Mutating a minibinder against the ADP-ribose pyrophosphatase YjhB

The target was YjhB, a NUDIX family ADP-ribose pyrophosphatase from Thermonema.

Target sequence: MSELSQEVVDTFGNRLRVRCCGLLFQENKLLLIRHRMGKERYLWTPPGGGMLFGETAEECLKREFKEECGLEVDFCRFLFVHELLLPPLHGVELFFEVSAPRYSTENLKVGYDPEVKSPLIDRLAFFDHEALSRLPSQEKHPLFRRFPMQKLIDLQGYFLTSS

Starting binder: RRRRVNDEELVEMFRFMKEYLRENFDNFDEDDEEYLDNMEDLFADNGGGSSLDDVELALFFVADDARDNDGDYRRRRRRRRR

Structure prediction before any mutation:
């Protein structure tokens, strides 16, 4: 294995990251966001992102849903932890159930960040089980390879994806 | 099915991400590009190829980290820029 310089690793790469992810179910469909990953390459994930220093998990989720989906959400409860270990990357994702009691189709749109000239997030969609199971495995979060969508809100505990 | 990435795909995926980061983060510099080049090499050297899924998730995390740290990027005193 090639060794990265310790200075490069310390500055950019090998950090343990904590992300918060929100599961929003409406009418038995799950909200997912699509990231462009290259020419005709995509990844669908629940809305979420890294916790900022000084921010609670609830604040993180509310910020991320507003930024990514234009939605105001309420924090409902913690569900489970998903650890992703793909050296040199290491992430811990905290999964929560959220609700959007003031949801309106007029508010549902890909979030806008004026500092980002060519955003990666290009679609939002609510998925039922059939639609999600038709996605190729590389186009969706690894938890969807292990668990049916409907089971996610009943999961508890700790799950690892590693190379 | 988890498919292995070939060399051409790997180059394309990393080129896309480097272009995205250059276009959207003013403090993305040559040290950051070197890190991504080294990561590409690690995935290329992973005997028999890395899975496409793993490469995509790794690059997703890179983009997510860049977005979350944009405001703090300059305070970390990037080695290249003044």
């Amino acid at each position: 294995m090639s060794e990265l310089s310790q200075e490069v690793v310390d500055t950019f790469g090998n950090r343990l990251r904590v992300r918060c992810c929100g599961l929003l179910f409406q009418e038995n469909k799950l909200l997912l966001i699509r990231h462009r990953m290259g020419k005709e390459r995509y990844l669908w994930t629940p809305p979420g992102g890294g916790m900022l220093f000084g921010e609670t998990a609830e604040e993180c989720l509310k910020r991320e849903f507003k930024e990514e989906c234009g939605l105001e959400v309420d924090f409902c409860r913690f569900l489970f932890v998903h650890e992703l270990l793909l050296p040199p990357l290491h992430g811990v994702e905290l999964f929560f159930e959220v609700s959007a009691p003031r949801y309106s189709t007029e508010n549902l749109k890909v979030g806008y960040d004026p500092e980002v000239k060519s955003p990666l997030i290009d679609r939002l969609a609510f998925f039922d089980h059939e639609a999600l199971s038709r996605l190729p495995s590389q186009e969706k979060h690894p938890l969807f390879r292990r668990f049916p969508m409907q089971k996610l809100i009943d999961l508890q505990g700790y799950f690892l994806t590693s190379s | 099915r988890r498919r292995r990435v070939n060399d051409e795909e790997l180059v394309e995926m990393f080129r896309f991400m480097k272009e995205y980061l250059r276009e959207n983060f003013d403090n993305f510099d040559e040290d950051d590009e070197e890190y991504l080049d080294n990561m590409e090499d690690l995935f290329a050297d992973n005997g028999g190829g890395s899975s496409l899924d793993d490469v995509e998730l790794a690059l997703f995390f890179v983009a997510d980290d860049a977005r979350d740290n944009d405001g703090d990027y300059r305070r970390r005193r990037r080695r290249r820029r003044r």

All structures and binding outcomes described here were predicted by a model rather than measured.

The first design changed D to S at position 68, in the binder's third helix. All told, it was predicted to bind more strongly, and it became the current lead. D68 had hydrogen bonded to the backbone of target G50 while sitting near the negatively charged target E64. Serine kept that bond and also rested against G50, so the gain probably came from relieving charge repulsion.

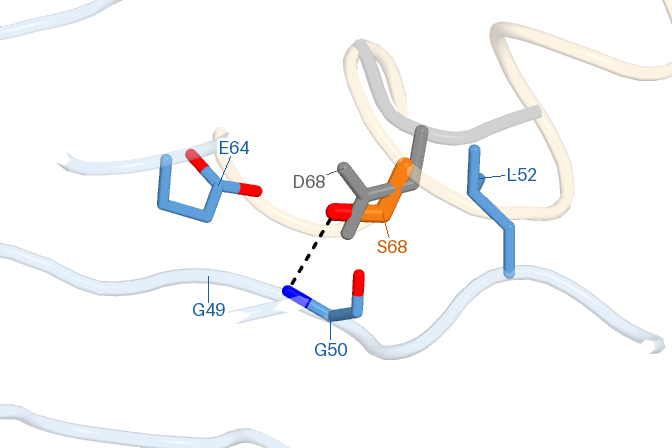
D to S at position 68, with the old side chain in gray, the new one in orange, and target G49, G50, L52 and E64 in blue. Each close-up shows one of several predicted models, with close polar atoms joined by dashes; the discussion ignores those that don't recur across predictions.

Next came D to E at position 70, on the same helix. The model said this left the interface about as strong, so the lead stayed. Neither acid made a lasting contact with the target, which likely left little for a longer side chain of the same charge to change.

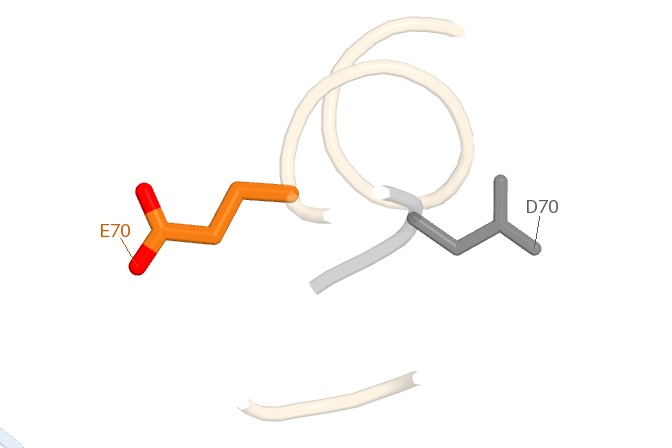
D to E at position 70, with the old binder overlaid on the new pose and no target residue near enough to draw.

In the second helix, a design changed N to L at position 38. Its predicted performance was on par with the current lead, and it was not kept. Asparagine had leaned on target V8, whereas leucine leaned on V9, apparently trading one small nonpolar contact for another.

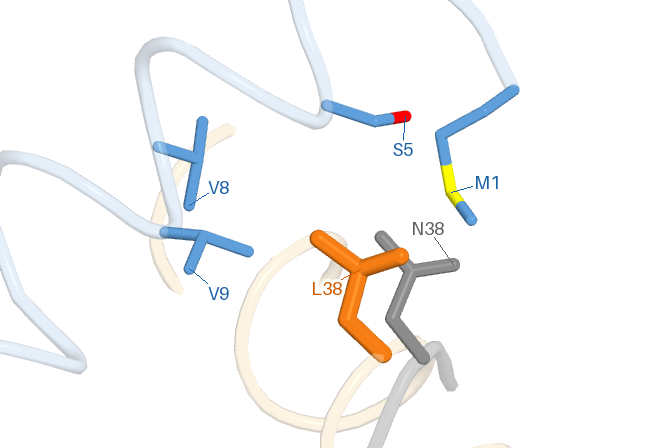
N to L at position 38, with target M1, S5, V8 and V9.

The N-terminal loop received R to N at position 2. This variant was predicted to bind far more weakly and was dropped. R2 had been close to target R145, so removing a positive charge might have seemed helpful, yet the model could no longer place the binder reliably. The contacts did not explain this.

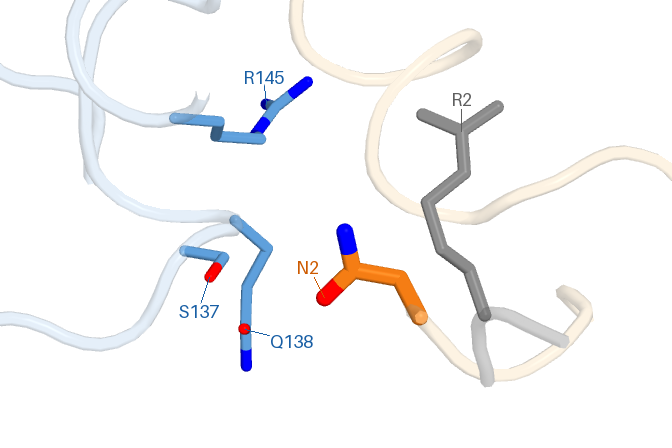
R to N at position 2, with target S137, Q138 and R145.

Back in the third helix came N to G at position 69. According to the model, binding was about the same, and the lead held. Asparagine had no consistent partner and glycine only grazed target L52, suggesting that this side chain contributed little.

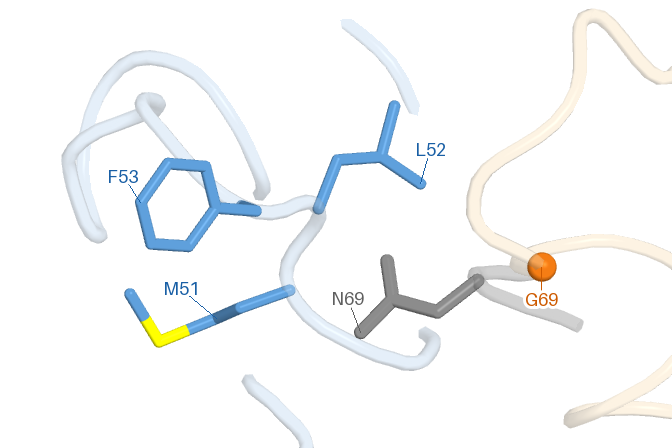
N to G at position 69, with target M51, L52 and F53.

In the first helix, a design changed E to H at position 12. It performed far worse than the current lead in the prediction and was discarded. E12 had formed a salt bridge with target R41, while histidine found no stable contact. The binder also shifted, separating its L57 from target L84 and breaking the salt bridge between its D65 and target R17. That wider disruption may have mattered more than the local one, since the designs at positions 70 and 38 had lost the E12 bridge without penalty.

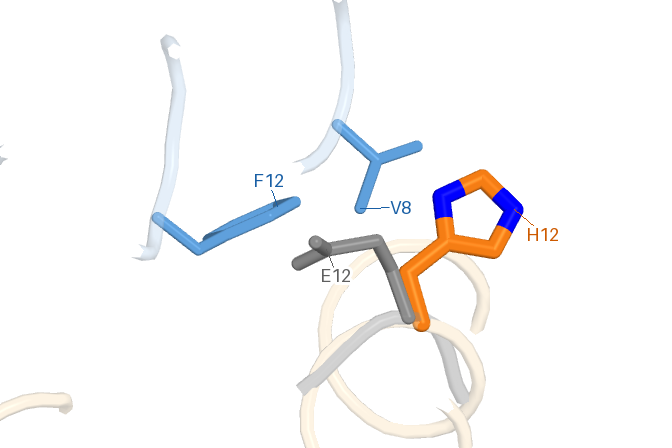
E to H at position 12, with the old binder overlaid on the new pose and target V8 and F12 shown.

One turn along came F to Y at position 16. Overall, predicted binding was no different, so phenylalanine stayed. Both rings lay against target R36, M37 and G38, but tyrosine lost the contact with target L120. Elsewhere, binder E56 replaced E12 in a salt bridge to target R41. The added hydroxyl seemed to offer no net advantage.

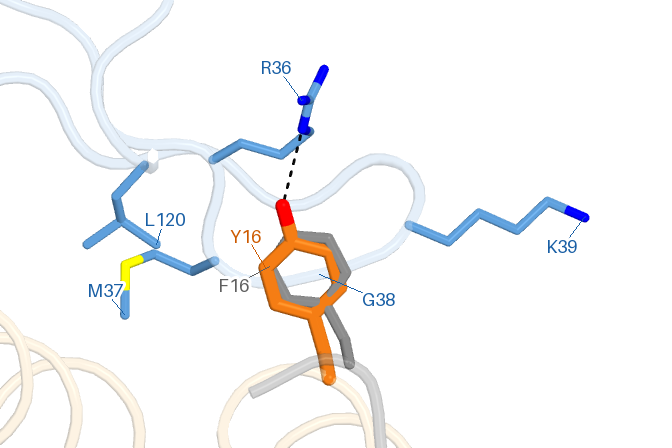
F to Y at position 16, with target R36, M37, G38, K39 and L120.

Another design changed L to Y at position 59, in the third helix. The model said this greatly weakened the interface, and leucine was retained. L59 had only brushed target M37, yet with tyrosine there was no dependable binding pose. So light a contact could not account for that, though the bulkier ring may have disturbed the packing of the binder's own helices.

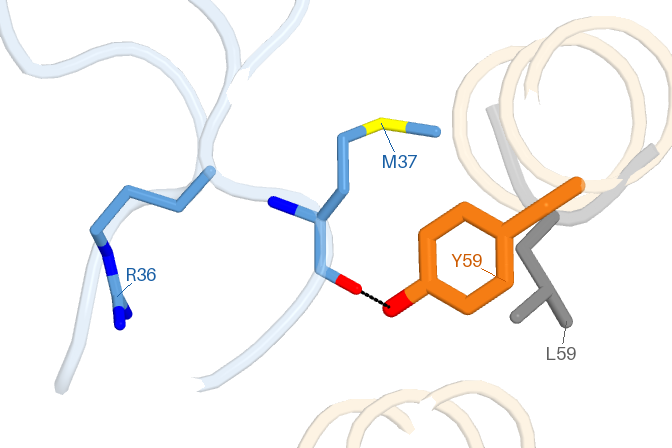
L to Y at position 59, with target R36 and M37.

Then came S to Y at position 68. Against the target, this variant was computed to match the current lead, which kept its serine. Tyrosine gave up the hydrogen bond to target G50 and settled against target M51 and L52, while binder L57 lost touch with target L84. New packing plausibly offset those losses. The tie between two such different neutral residues also supported the idea that aspartate's charge had been the problem.

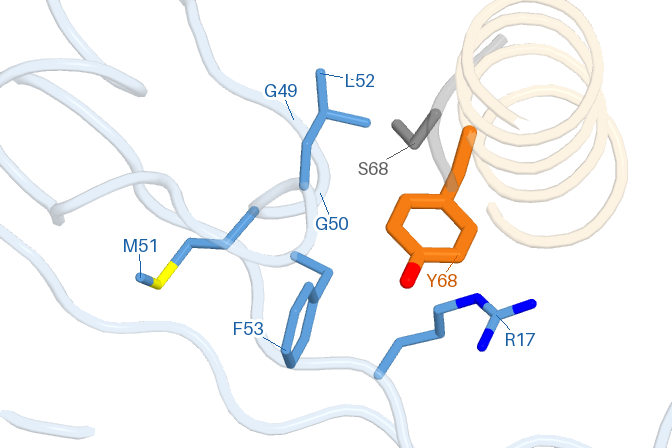
S to Y at position 68, with target R17, G49, G50, M51, L52 and F53.

Farther along the third helix came D to A at position 72. All told, predicted binding was unchanged, as was the lead. Aspartate had touched target L52, and the shorter alanine had no regular partner. Meanwhile, target R41 swapped its salt bridges from binder E9 and E12 to D53 and E56, suggesting that several acids could serve it.

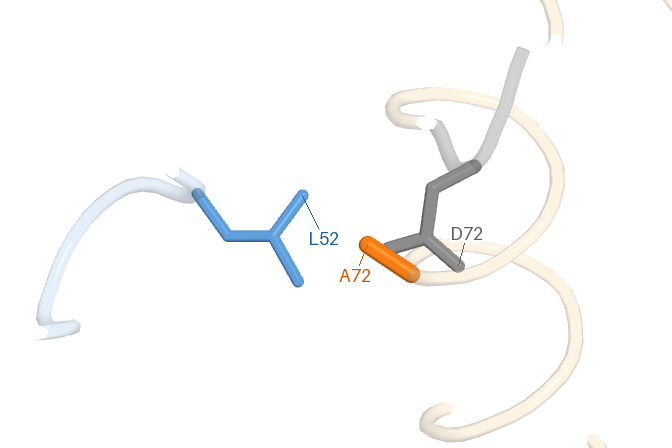
D to A at position 72, with target L52.

The same site was tried with D to V at position 72. The model rated the interface about the same, and aspartate stayed. Although hydrophobic, valine also failed to hold the contact with target L52. Taken with the alanine result, this made the contact look dispensable.

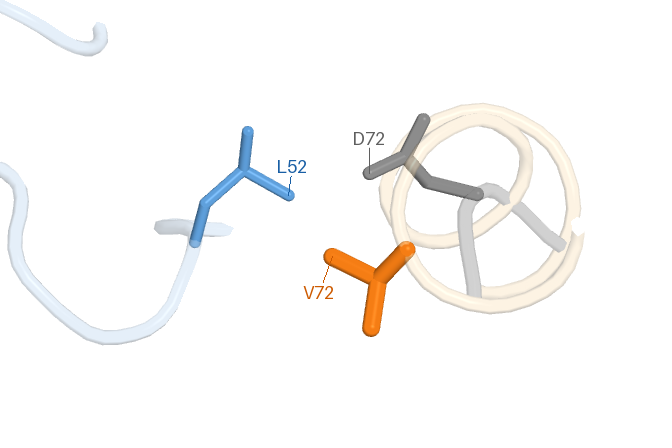
D to V at position 72, with target L52.

In the second helix, a design changed Y to L at position 35. It was predicted to perform better than the current lead and replaced it, carrying S68 along. Both side chains packed against target F12, so the visible differences lay elsewhere. Binder M17 reached target M37, binder E56 touched target R41, and binder D54 formed a salt bridge with target R145, while binder E12 lost its bridge and D53 lost some packing. The smaller leucine may have preserved a nonpolar contact while letting the helices seat better.

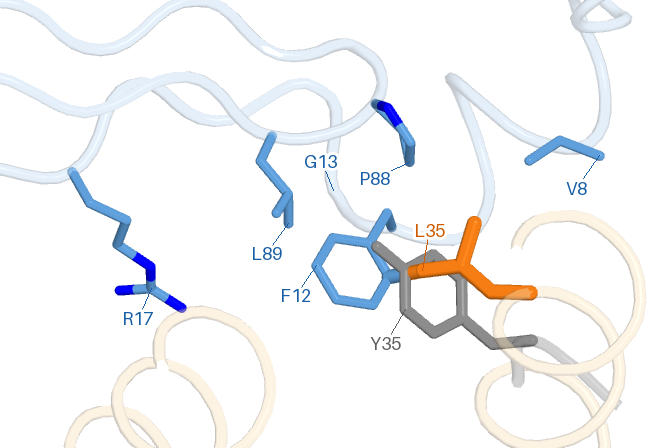
Y to L at position 35, with target V8, F12, G13, R17, P88 and L89.

On that background came S to P at position 68. This variant was predicted to bind far more weakly and was set aside. In this lead, serine only skimmed target R17, G50 and L52, whereas proline sat against target E115. Binder M17 and E56 both lost target M37, and the bridge from binder D54 to target R145 broke. Proline lacks the backbone NH that a helix relies on, so it probably distorted the main binding helix.

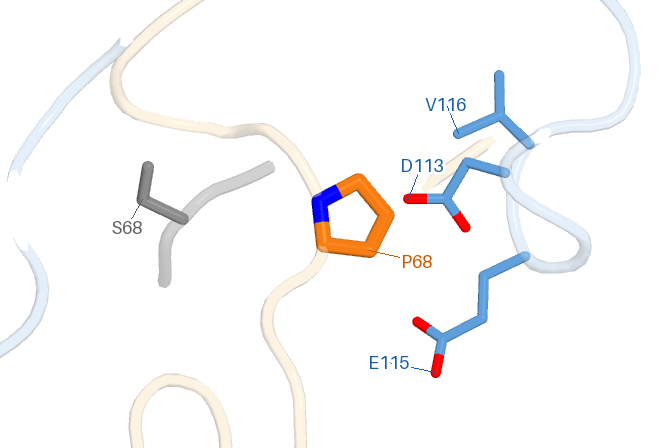
S to P at position 68, with the old binder overlaid on the new pose and target D113, E115 and V116 shown.

The first helix was revisited with F to W at position 16. The model said this strengthened the interface, making it the current lead. Tryptophan still covered target R36, M37 and G38 and, like tyrosine, let go of L120. Here, however, the pose shifted. Binder Y20 gained hydrogen bonds to the backbone of target S118 and L120, and binder N24 moved its hydrogen bond from the backbone of target K117 to that of S118. The larger ring may have encouraged this seating, with the new bonds outweighing the salt bridges lost by binder E9 and D54.

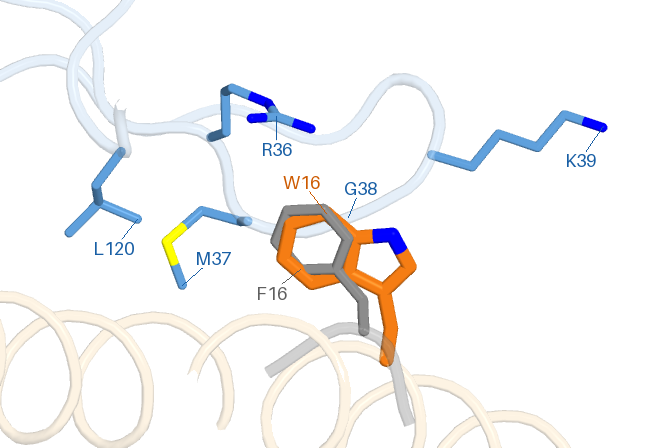
F to W at position 16, with target R36, M37, G38, K39 and L120.

In the loop after the first helix came F to A at position 25. Its modelled performance was far worse than the current lead's, so phenylalanine stayed. F25 had packed against target V116, and alanine kept no firm contact. The binder moved, and its E56 came away from target M37. The ring likely helped anchor this edge of the interface, a job too big for a methyl group.

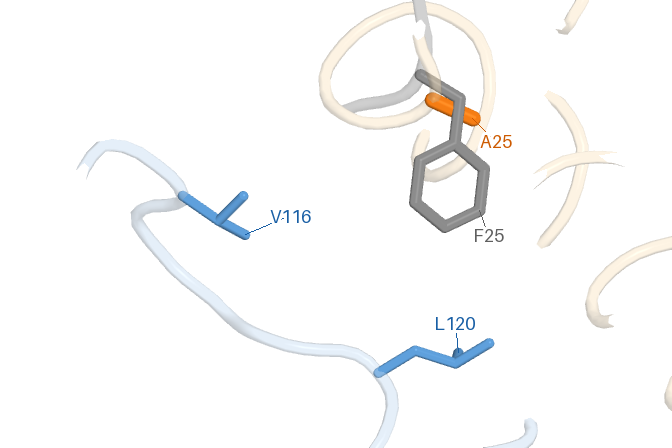
F to A at position 25, with target V116 and L120.

The best design overall combined D to S at position 68, Y to L at position 35 and F to W at position 16. It was predicted to bind far better than the starting binder, with a confidently modelled interface.

Final binder: RRRRVNDEELVEMFRWMKEYLRENFDNFDEDDEELLDNMEDLFADNGGGSSLDDVELALFFVADDARSNDGDYRRRRRRRRR

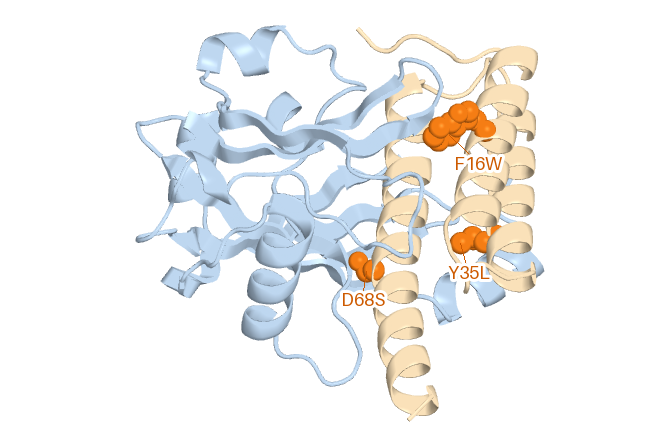
The final complex, with the target in pale blue, the binder in pale orange and the mutated side chains as orange spheres.

For this target, the predictions favored a binding helix with a hydrophobic center. Binder L57 and F61 covered the patch around target L84, L86 and L89, and binder F60 lay against target H35, M37 and L43. Complementary charges surrounded them: binder D53, E56, D64 and D65 paired with target R145, R41, R19 and R17, respectively, while binder R67 met target E64 and E68, and the C-terminal arginines met target E67 and E115. None of these positions was mutated, so their importance was inferred from contacts alone.

Around that center, the predictions favored tryptophan at binder position 16 over target R36 to G38, with Y20 and N24 hydrogen bonding to the target backbone nearby. They also favored a bulky nonpolar residue at 25, leucine over tyrosine at 35, and a neutral residue such as serine or tyrosine at 68. They disfavored aspartate or proline at 68, alanine at 25, histidine at 12, tyrosine at 59 and asparagine at 2, even where the original residue had shown little useful contact with the target.